Designing a nanobody against a bleomycin resistance protein

The surface this nanobody covers on the bleomycin resistance protein of Actinomycetes is made of strands and neighboring loops, where aromatic side chains lie among polar and acidic ones.

The target has this sequence: MDEEAIPVLRVADAAAAVRWYARLGFAAQWEHRFEPGLPAFVEVARGRVRLFLSEHAGDARPDTLVYLRVTDVDAVAAEFGVRVGEVPWAREVELRDPDGNRLRVGTPSG

The nanobody starts from this one: EVQLVESGGGLVKPGGSLRLSCAASGFTVSKYFMAWFRQAPGKEREFVSAIYFYGSTYYADSVKGRFTISRDNAKNSLYLQMNSLRAEDTAVYYCAASLLDDGSGPVRPFKTYWGQGTLVTVSS

This is the structural model for those sequences.
């Protein structure tokens, strides 16, 4: 397999987080919880881009920033009702998930 | 072939200690979700403790402060250190591992593998 880097994001409620990341086009690939009430650990994916969402205390730190390069940042902006900003290399938005993690989402300027 | 083999059970007096081991083969214990469950006679199997692959640990309220779960990557083994044992801890103890399954559908399931169990009897 190809090598990957998969960010791990701290979330309080994995089910709620999965619903929020679905608005960014991510779909849950698997979810693990031994029993109800124990912390969950979930992989979500959008194409080849993967994130882990962890309810585990002491695992990922809160307030993590991830840059997400996408082909159509305007679709993301429309979904979230935000303005697209411009920088010399990209058109970007910044989103916060329900747990305070930051997603900076950009489409490269060509 | 995934296999889990528990050992270390036996007869122990109340207040005593016992260390259970679970030797794993067919997978690497540090990369998966692992747990101890127990089943007393006439009761359903119940959760005891879990360790997740990033090292976070969780305990049933009835064992907190008395039991410690750990793993040893070099020996590919899971452990349960049981201190201050009580008669209520008498049960068959099972090692469990949750591995990602190849199942179809939008969310791939985990498959849980179980050992055969090791008996712990706490009695005067």
């Amino acid at each position: 397999m190809d090598e990957e880097a998969i960010p791990v994001l701290r979330v309080a409620d994995a089910a709620a987080a999965v619903r929020w990341y679905a608005r960014l086009g991510f779909a849950a690939q698997w979810e693990h919880r031994f029993e109800p009430g124990l912390p969950a650990f979930v992989e979500v994916a959008r194409g080849r881009v993967r994130l882990f969402l962890s309810e585990h205390a002491g695992d990922a730190r809160p307030d993590t920033l991830v840059y997400l390069r996408v082909t159509d940042v305007d679709a993301v902006a429309a979904e979230f009702g935000v303005r697209v900003g411009e920088v010399p290399w990209a058109r970007e938005v910044e989103l916060r998930d329900p747990d305070g993690n930051r997603l900076r989402v950009g489409t490269p300027s060509g | 072939e995934v296999q889990l083999v528990e050992s270390g059970g036996g007869l122990v007096k109340p207040g005593g200690s016992l260390r259970l081991s679970c030797a794993a083969s067919g997978f690497t214990v540090s990369k998966y979700f692992m747990a101890w469950f127990r089943q007393a006679p006439g009761k359903e199997r119940e959760f005891v403790s879990a360790i997740y692959f990033y090292g976070s640990t969780y305990y049933a309220d009835s064992v907190k402060g008395r039991f410690t779960i750990s793993r040893d990557n070099a020996k590919n083994s899971l452990y349960l250190q049981m201190n201050s044992l009580r008669a209520e801890d008498t049960a068959v103890y099972y090692c469990a591992a949750s591995l990602l399954d190849d199942g179809s559908g939008p969310v791939r399931p985990f498959k849980t593998y179980w050992g055969q169990g090791t008996l712990v009897t706490v009695s005067s």

Every structure and outcome here comes from computational prediction, and none has been confirmed by experiment. Residues are numbered sequentially along each chain, without an antibody numbering scheme. Each trial makes one edit to the parent sequence, meaning the best binder so far, and is judged against it.

In the binder's CDR1, F33 rests against target H32, F34 and F41. What comes of adding a hydroxyl with F33Y? The edit is predicted to be neutral and is not kept. Tyrosine still meets target H32 and F34 but no longer F41, so the hydroxyl appears to offer no net advantage.

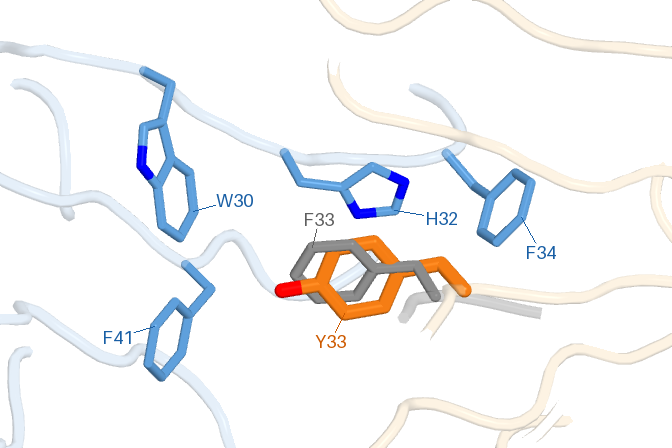
F33Y is shown with the old side chain in gray, the new one in orange, and target W30, H32, F34 and F41 in blue. The close-ups each come from a single predicted structure, whose polar contacts are dashed; only those that persist from model to model count as bonds in the text.

Binder Y54, in CDR2, lies against target F41. How does Y54D fare? Computed binding goes down, and tyrosine stays. The variant cannot be placed reliably on the target, so there are no contacts to interpret, though a short, charged side chain is plausibly a poor partner for a phenyl ring.

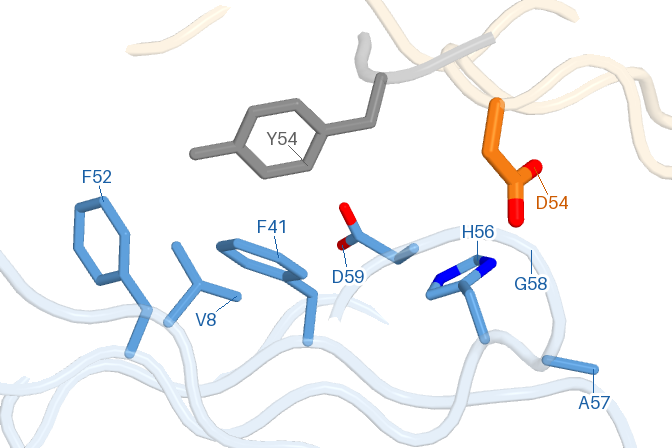
Y54D is shown near target V8, F41, F52 and D59.

In CDR3, binder R108 forms a backbone-to-backbone hydrogen bond with target Q29. Does R108Y make a difference? Computed binding holds about level, and the parent sequence is unchanged. Tyrosine makes the same bond, as might be expected of an interaction that uses no side-chain atoms.

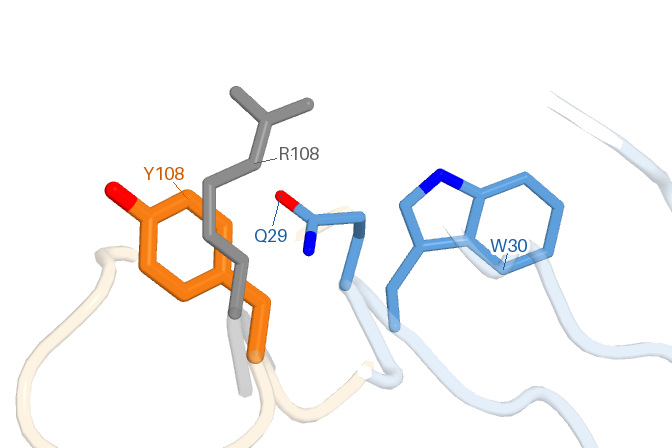
R108Y is shown beside target Q29 and W30.

The small A35 of the binder's CDR1 touches target F34. What happens with the much longer side chain of A35R? The change is predicted to be neutral and is set aside. Arginine lies against target F34, hydrogen-bonds to its backbone and forms a salt bridge with E35. Elsewhere, binder Y52 gains a hydrogen bond to target D59, but binder S98 loses its bond to target H32, and binder F33 and F37 lose some packing. The gains and losses may cancel.

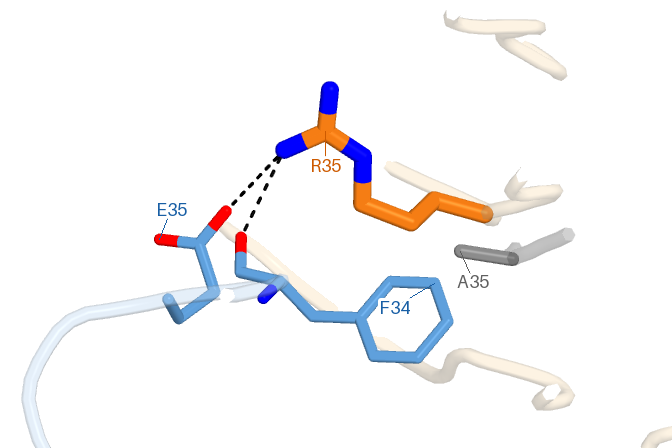
A35R is shown with target F34 and E35.

Binder Y58, in CDR2, sits against target P39 and H56. What does the smaller, more polar ring of Y58H do? Computed binding stays much the same, so tyrosine remains. Histidine keeps only the contact with target P39, while binder S56 picks up target D59. The full tyrosine ring seems dispensable.

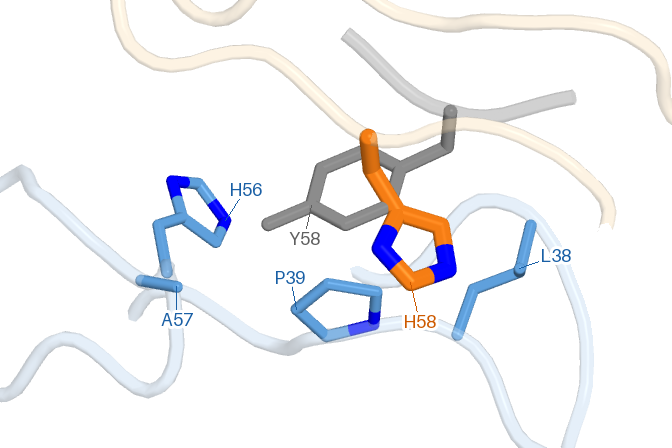
Y58H is shown among target L38, P39, H56 and A57.

How does A35F fare, putting a ring where the binder's alanine meets target F34? It is predicted to be deleterious and is dropped. No dependable bound arrangement emerges. Size alone is an unlikely cause, since arginine is tolerated here; a rigid ring may be unable to bend out of the way as a flexible chain can.

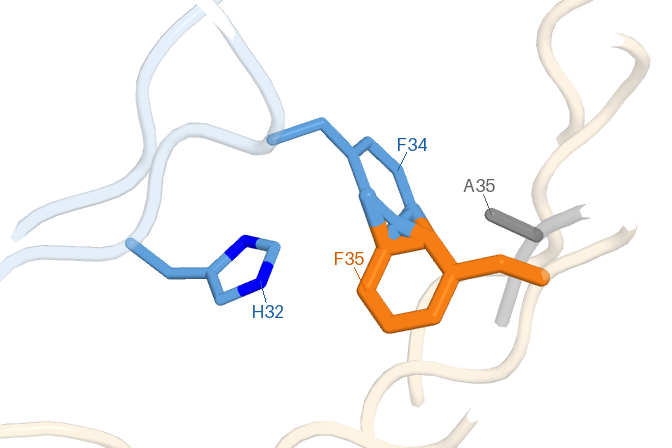
A35F is shown next to target H32 and F34.

In CDR2, binder Y52 contacts target H32, F34 and H56. What follows when Y52F removes its hydroxyl? The predicted effect is neutral, and the edit is not adopted. The ring now meets target F41 and H56, and the hydroxyl appears to contribute little in this parent sequence.

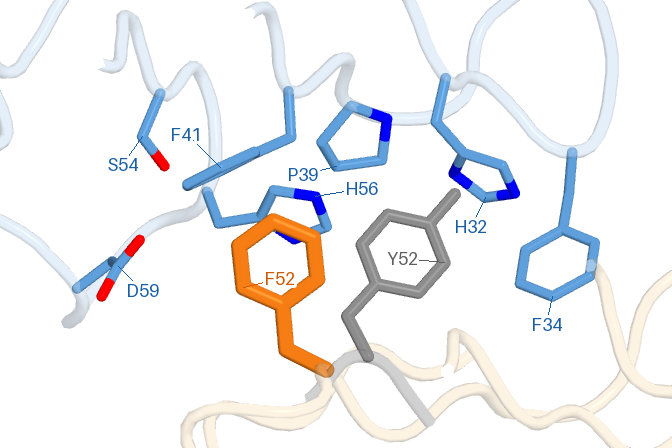
Y52F is shown with target H32, F34, F41 and H56 among its neighbors.

What if Y52N replaces that same ring, lying against target H32, F34 and H56, with a small amide? Computed binding is about unchanged, and tyrosine stays. Asparagine touches target H56 and hydrogen-bonds to it and to D59, while binder F33 also reaches target H56. These contacts may make up for the lost aromatic packing.

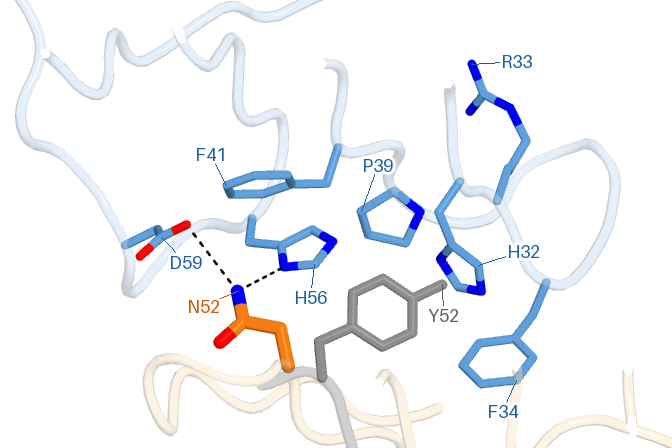
Y52N is shown near target H32, F34, H56 and D59.

Y58S cuts back the binder ring that covers target P39 and H56. How does the design respond? The edit is predicted to be neutral and is left behind. Serine only grazes those residues, which suggests that tyrosine gains little overall from covering them.

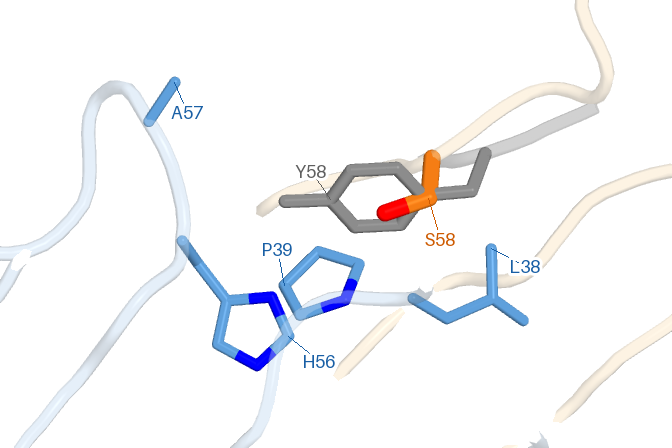
Y58S is shown with target L38, P39, H56 and A57.

And what of Y58L, which puts a branched hydrocarbon in place of the tyrosine on target P39 and H56? Computed binding goes up, and Y58L enters the parent sequence. Leucine touches the same target residues, so the contacts alone do not explain the gain. Since neither histidine nor serine helps, a wholly nonpolar side chain may fit better beside the proline.

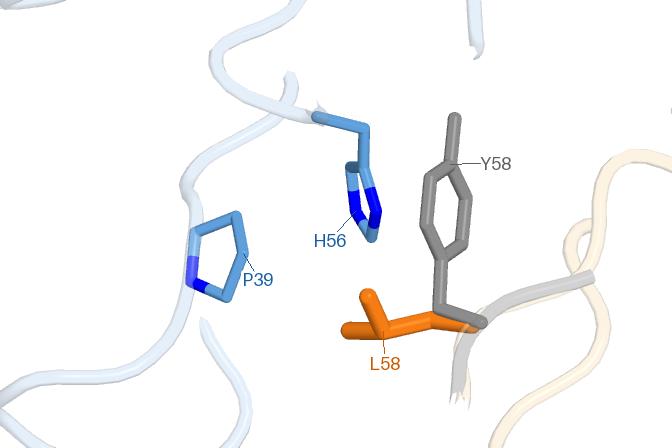
Y58L is shown at target P39 and H56, with the old binder laid onto the new pose.

With L58 in place, binder Y52 leans on target F41 and H56. What is the effect of Y52D? Computed binding goes down, and the edit is discarded. The variant has no trustworthy modelled position on the target. Repulsion from nearby target D59 is one possible cause, though the uncharged asparagine was tolerated in a different parent sequence, so the comparison does not isolate charge.

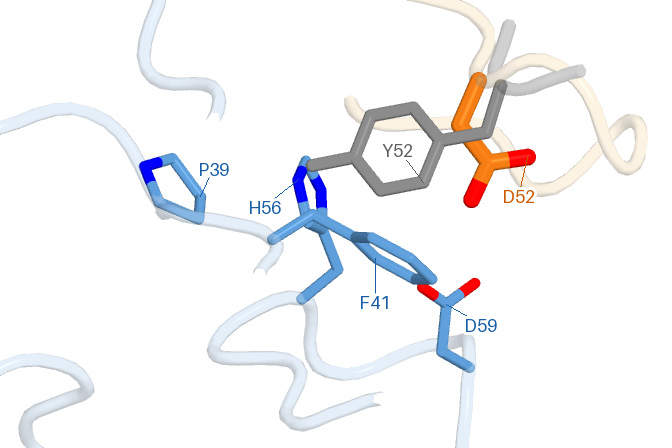
Y52D is shown among target P39, F41, H56 and D59.

Binder S98, in CDR3, touches target H32 and hydrogen-bonds to it. What does S98H bring? It is predicted to be beneficial and joins Y58L in the parent sequence. Histidine preserves both interactions and also reaches target F34. Binder F47 and Y52 gain contact with that ring too, while binder F37 parts from target F34 and E35. The likely benefit is fuller packing around target F34 without sacrificing the hydrogen bond.

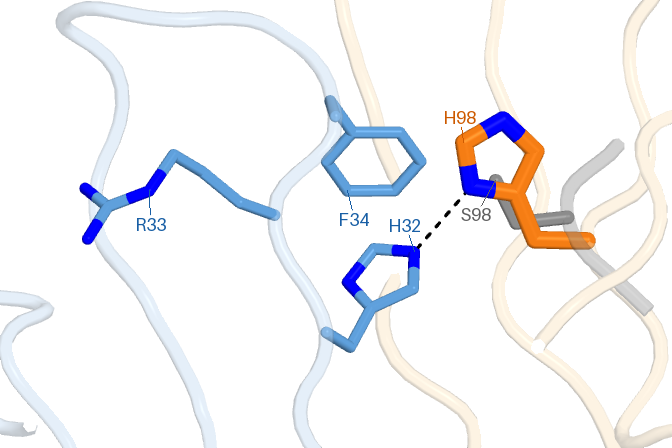
S98H is shown beside target H32, R33 and F34.

Binder Y52 now spans target F34, F41 and H56. How does Y52S turn out? The edit is predicted to be deleterious, so tyrosine is retained. Serine makes no lasting contact with the target, and binder T57 loses its backbone hydrogen bond to target H56, although binder F37 regains target E35. Serine is probably too short to supply either the packing of a ring or the bonds seen with asparagine.

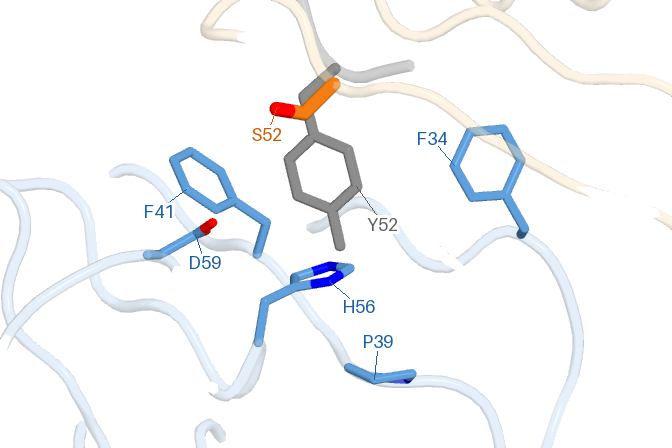
Y52S is shown with target F34, P39, F41, H56 and D59.

In CDR2, binder S56 only brushes target H56 and D59. What happens when S56Y enlarges it? Computed binding goes down, and serine stays. Tyrosine does settle against both residues, but binder F33 loses target F41, binder F53 loses target W30, and the backbone bond from binder T57 to target H56 disappears. The added bulk seems to buy local contact by displacing other parts of the interface.

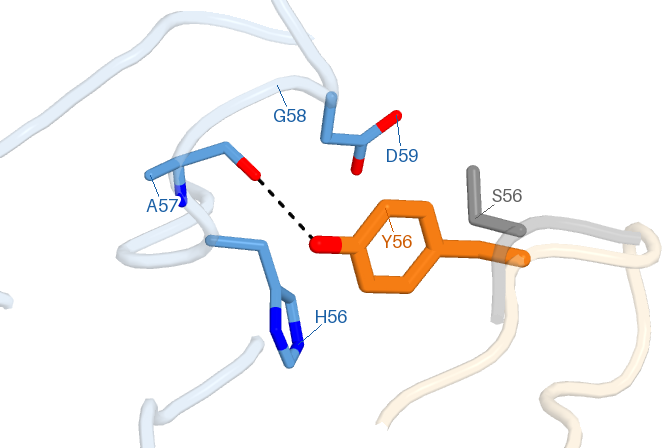
S56Y is shown along target H56, A57, G58 and D59.

Binder Y54 now contacts target F41 and D59, with a hydrogen bond to the latter. What does Y54L do? Computed binding goes up, and the edit is carried forward with Y58L and S98H. Leucine gives up the hydrogen bond but still touches both residues and adds target V8. Binder Y52 shifts from target F41 to P39, hydrogen-bonding to its backbone, and binder S56 closes on target H56. Binder F47 and F53 lose target F34 and W30, respectively. Given the result with aspartate, a compact nonpolar group seems to suit target V8 and F41, though the neighboring shifts may also contribute.

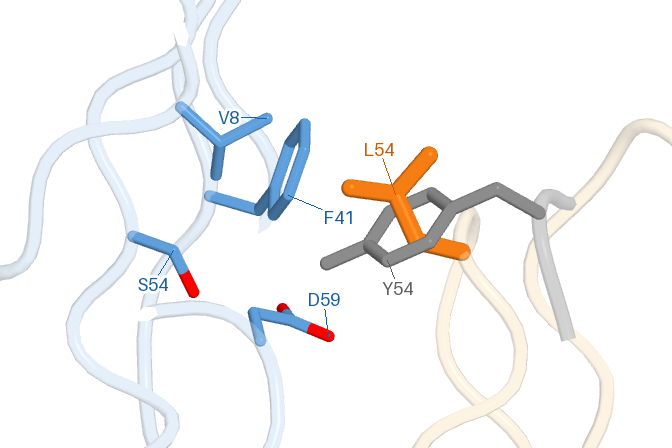
Y54L is shown among target V8, F41, S54 and D59.

Binder V107, in CDR3, rests on target A28. Does the polar replacement V107Q matter? It is predicted to be neutral, and valine remains. Glutamine exchanges that packing for a backbone-to-backbone hydrogen bond with target Q29, apparently an even trade.

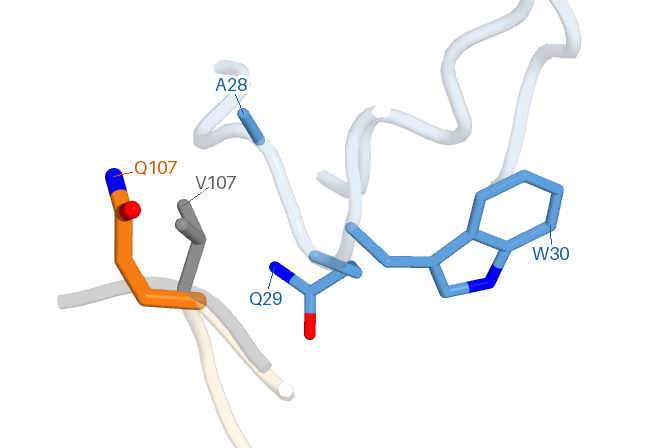
V107Q is shown by target A28, Q29 and W30.

Binder Y52 now lies against target F34, P39 and H56 and hydrogen-bonds to the backbone of P39. What does Y52F do in this setting? Computed binding goes down, and the parent sequence stands. Phenylalanine keeps target F34 and H56 but loses P39. Binder S56 also loses its packing with target H56 and its bonds to the backbone of target G58 and D59. The same edit is neutral in the starting design, so the hydroxyl probably matters now because it has a partner and helps hold CDR2 in place.

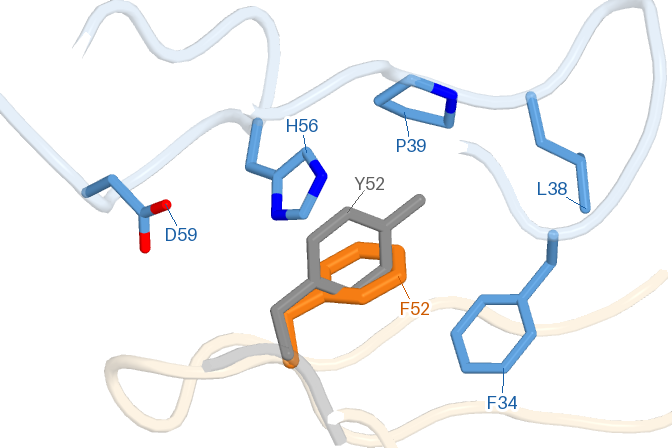
Y52F is shown with target F34, L38, P39, H56 and D59.

The best design overall carries Y54L, Y58L and S98H. Its predicted binding is far better than that of the starting nanobody, and its interface is modelled with confidence.

Its sequence is: EVQLVESGGGLVKPGGSLRLSCAASGFTVSKYFMAWFRQAPGKEREFVSAIYFLGSTLYADSVKGRFTISRDNAKNSLYLQMNSLRAEDTAVYYCAAHLLDDGSGPVRPFKTYWGQGTLVTVSS

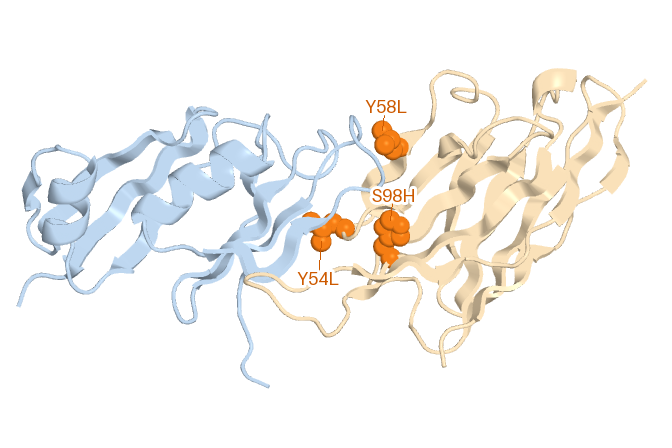
The whole final complex is shown with the target in pale blue, the binder in pale orange, and the side chains from Y54L, Y58L and S98H as orange spheres.

The predictions favor a binder that wraps the target's aromatic W30, H32, F34 and F41. Binder F33 spans that group, with A35 and A50 against target F34, F53 against target F41 and F52, and L100 and F110 against target W30. At binder position 98, histidine is favored over serine, combining a hydrogen bond to target H32 with packing against F34. Binder R108 holds target Q29 through its backbone, and positions 107 and 108 each tolerate the replacement tried.

In CDR2, the predictions favor leucine at binder position 54, facing target V8 and F41, and at 58, facing target L38 and P39. With these in place, binder position 52 is best served by tyrosine, whose ring packs while its hydroxyl can reach the backbone of target P39. A small serine at binder position 56, together with the backbone of T57, hydrogen-bonds to the target loop from H56 to D59.

On the binder, the predictions argue against aspartate at 52 or 54, serine at 52, and bulky rings at 35 or 56. They also argue against removing the hydroxyl of Y52 once it has a partner, a reminder that an edit predicted to be neutral in one parent sequence needs checking again in another.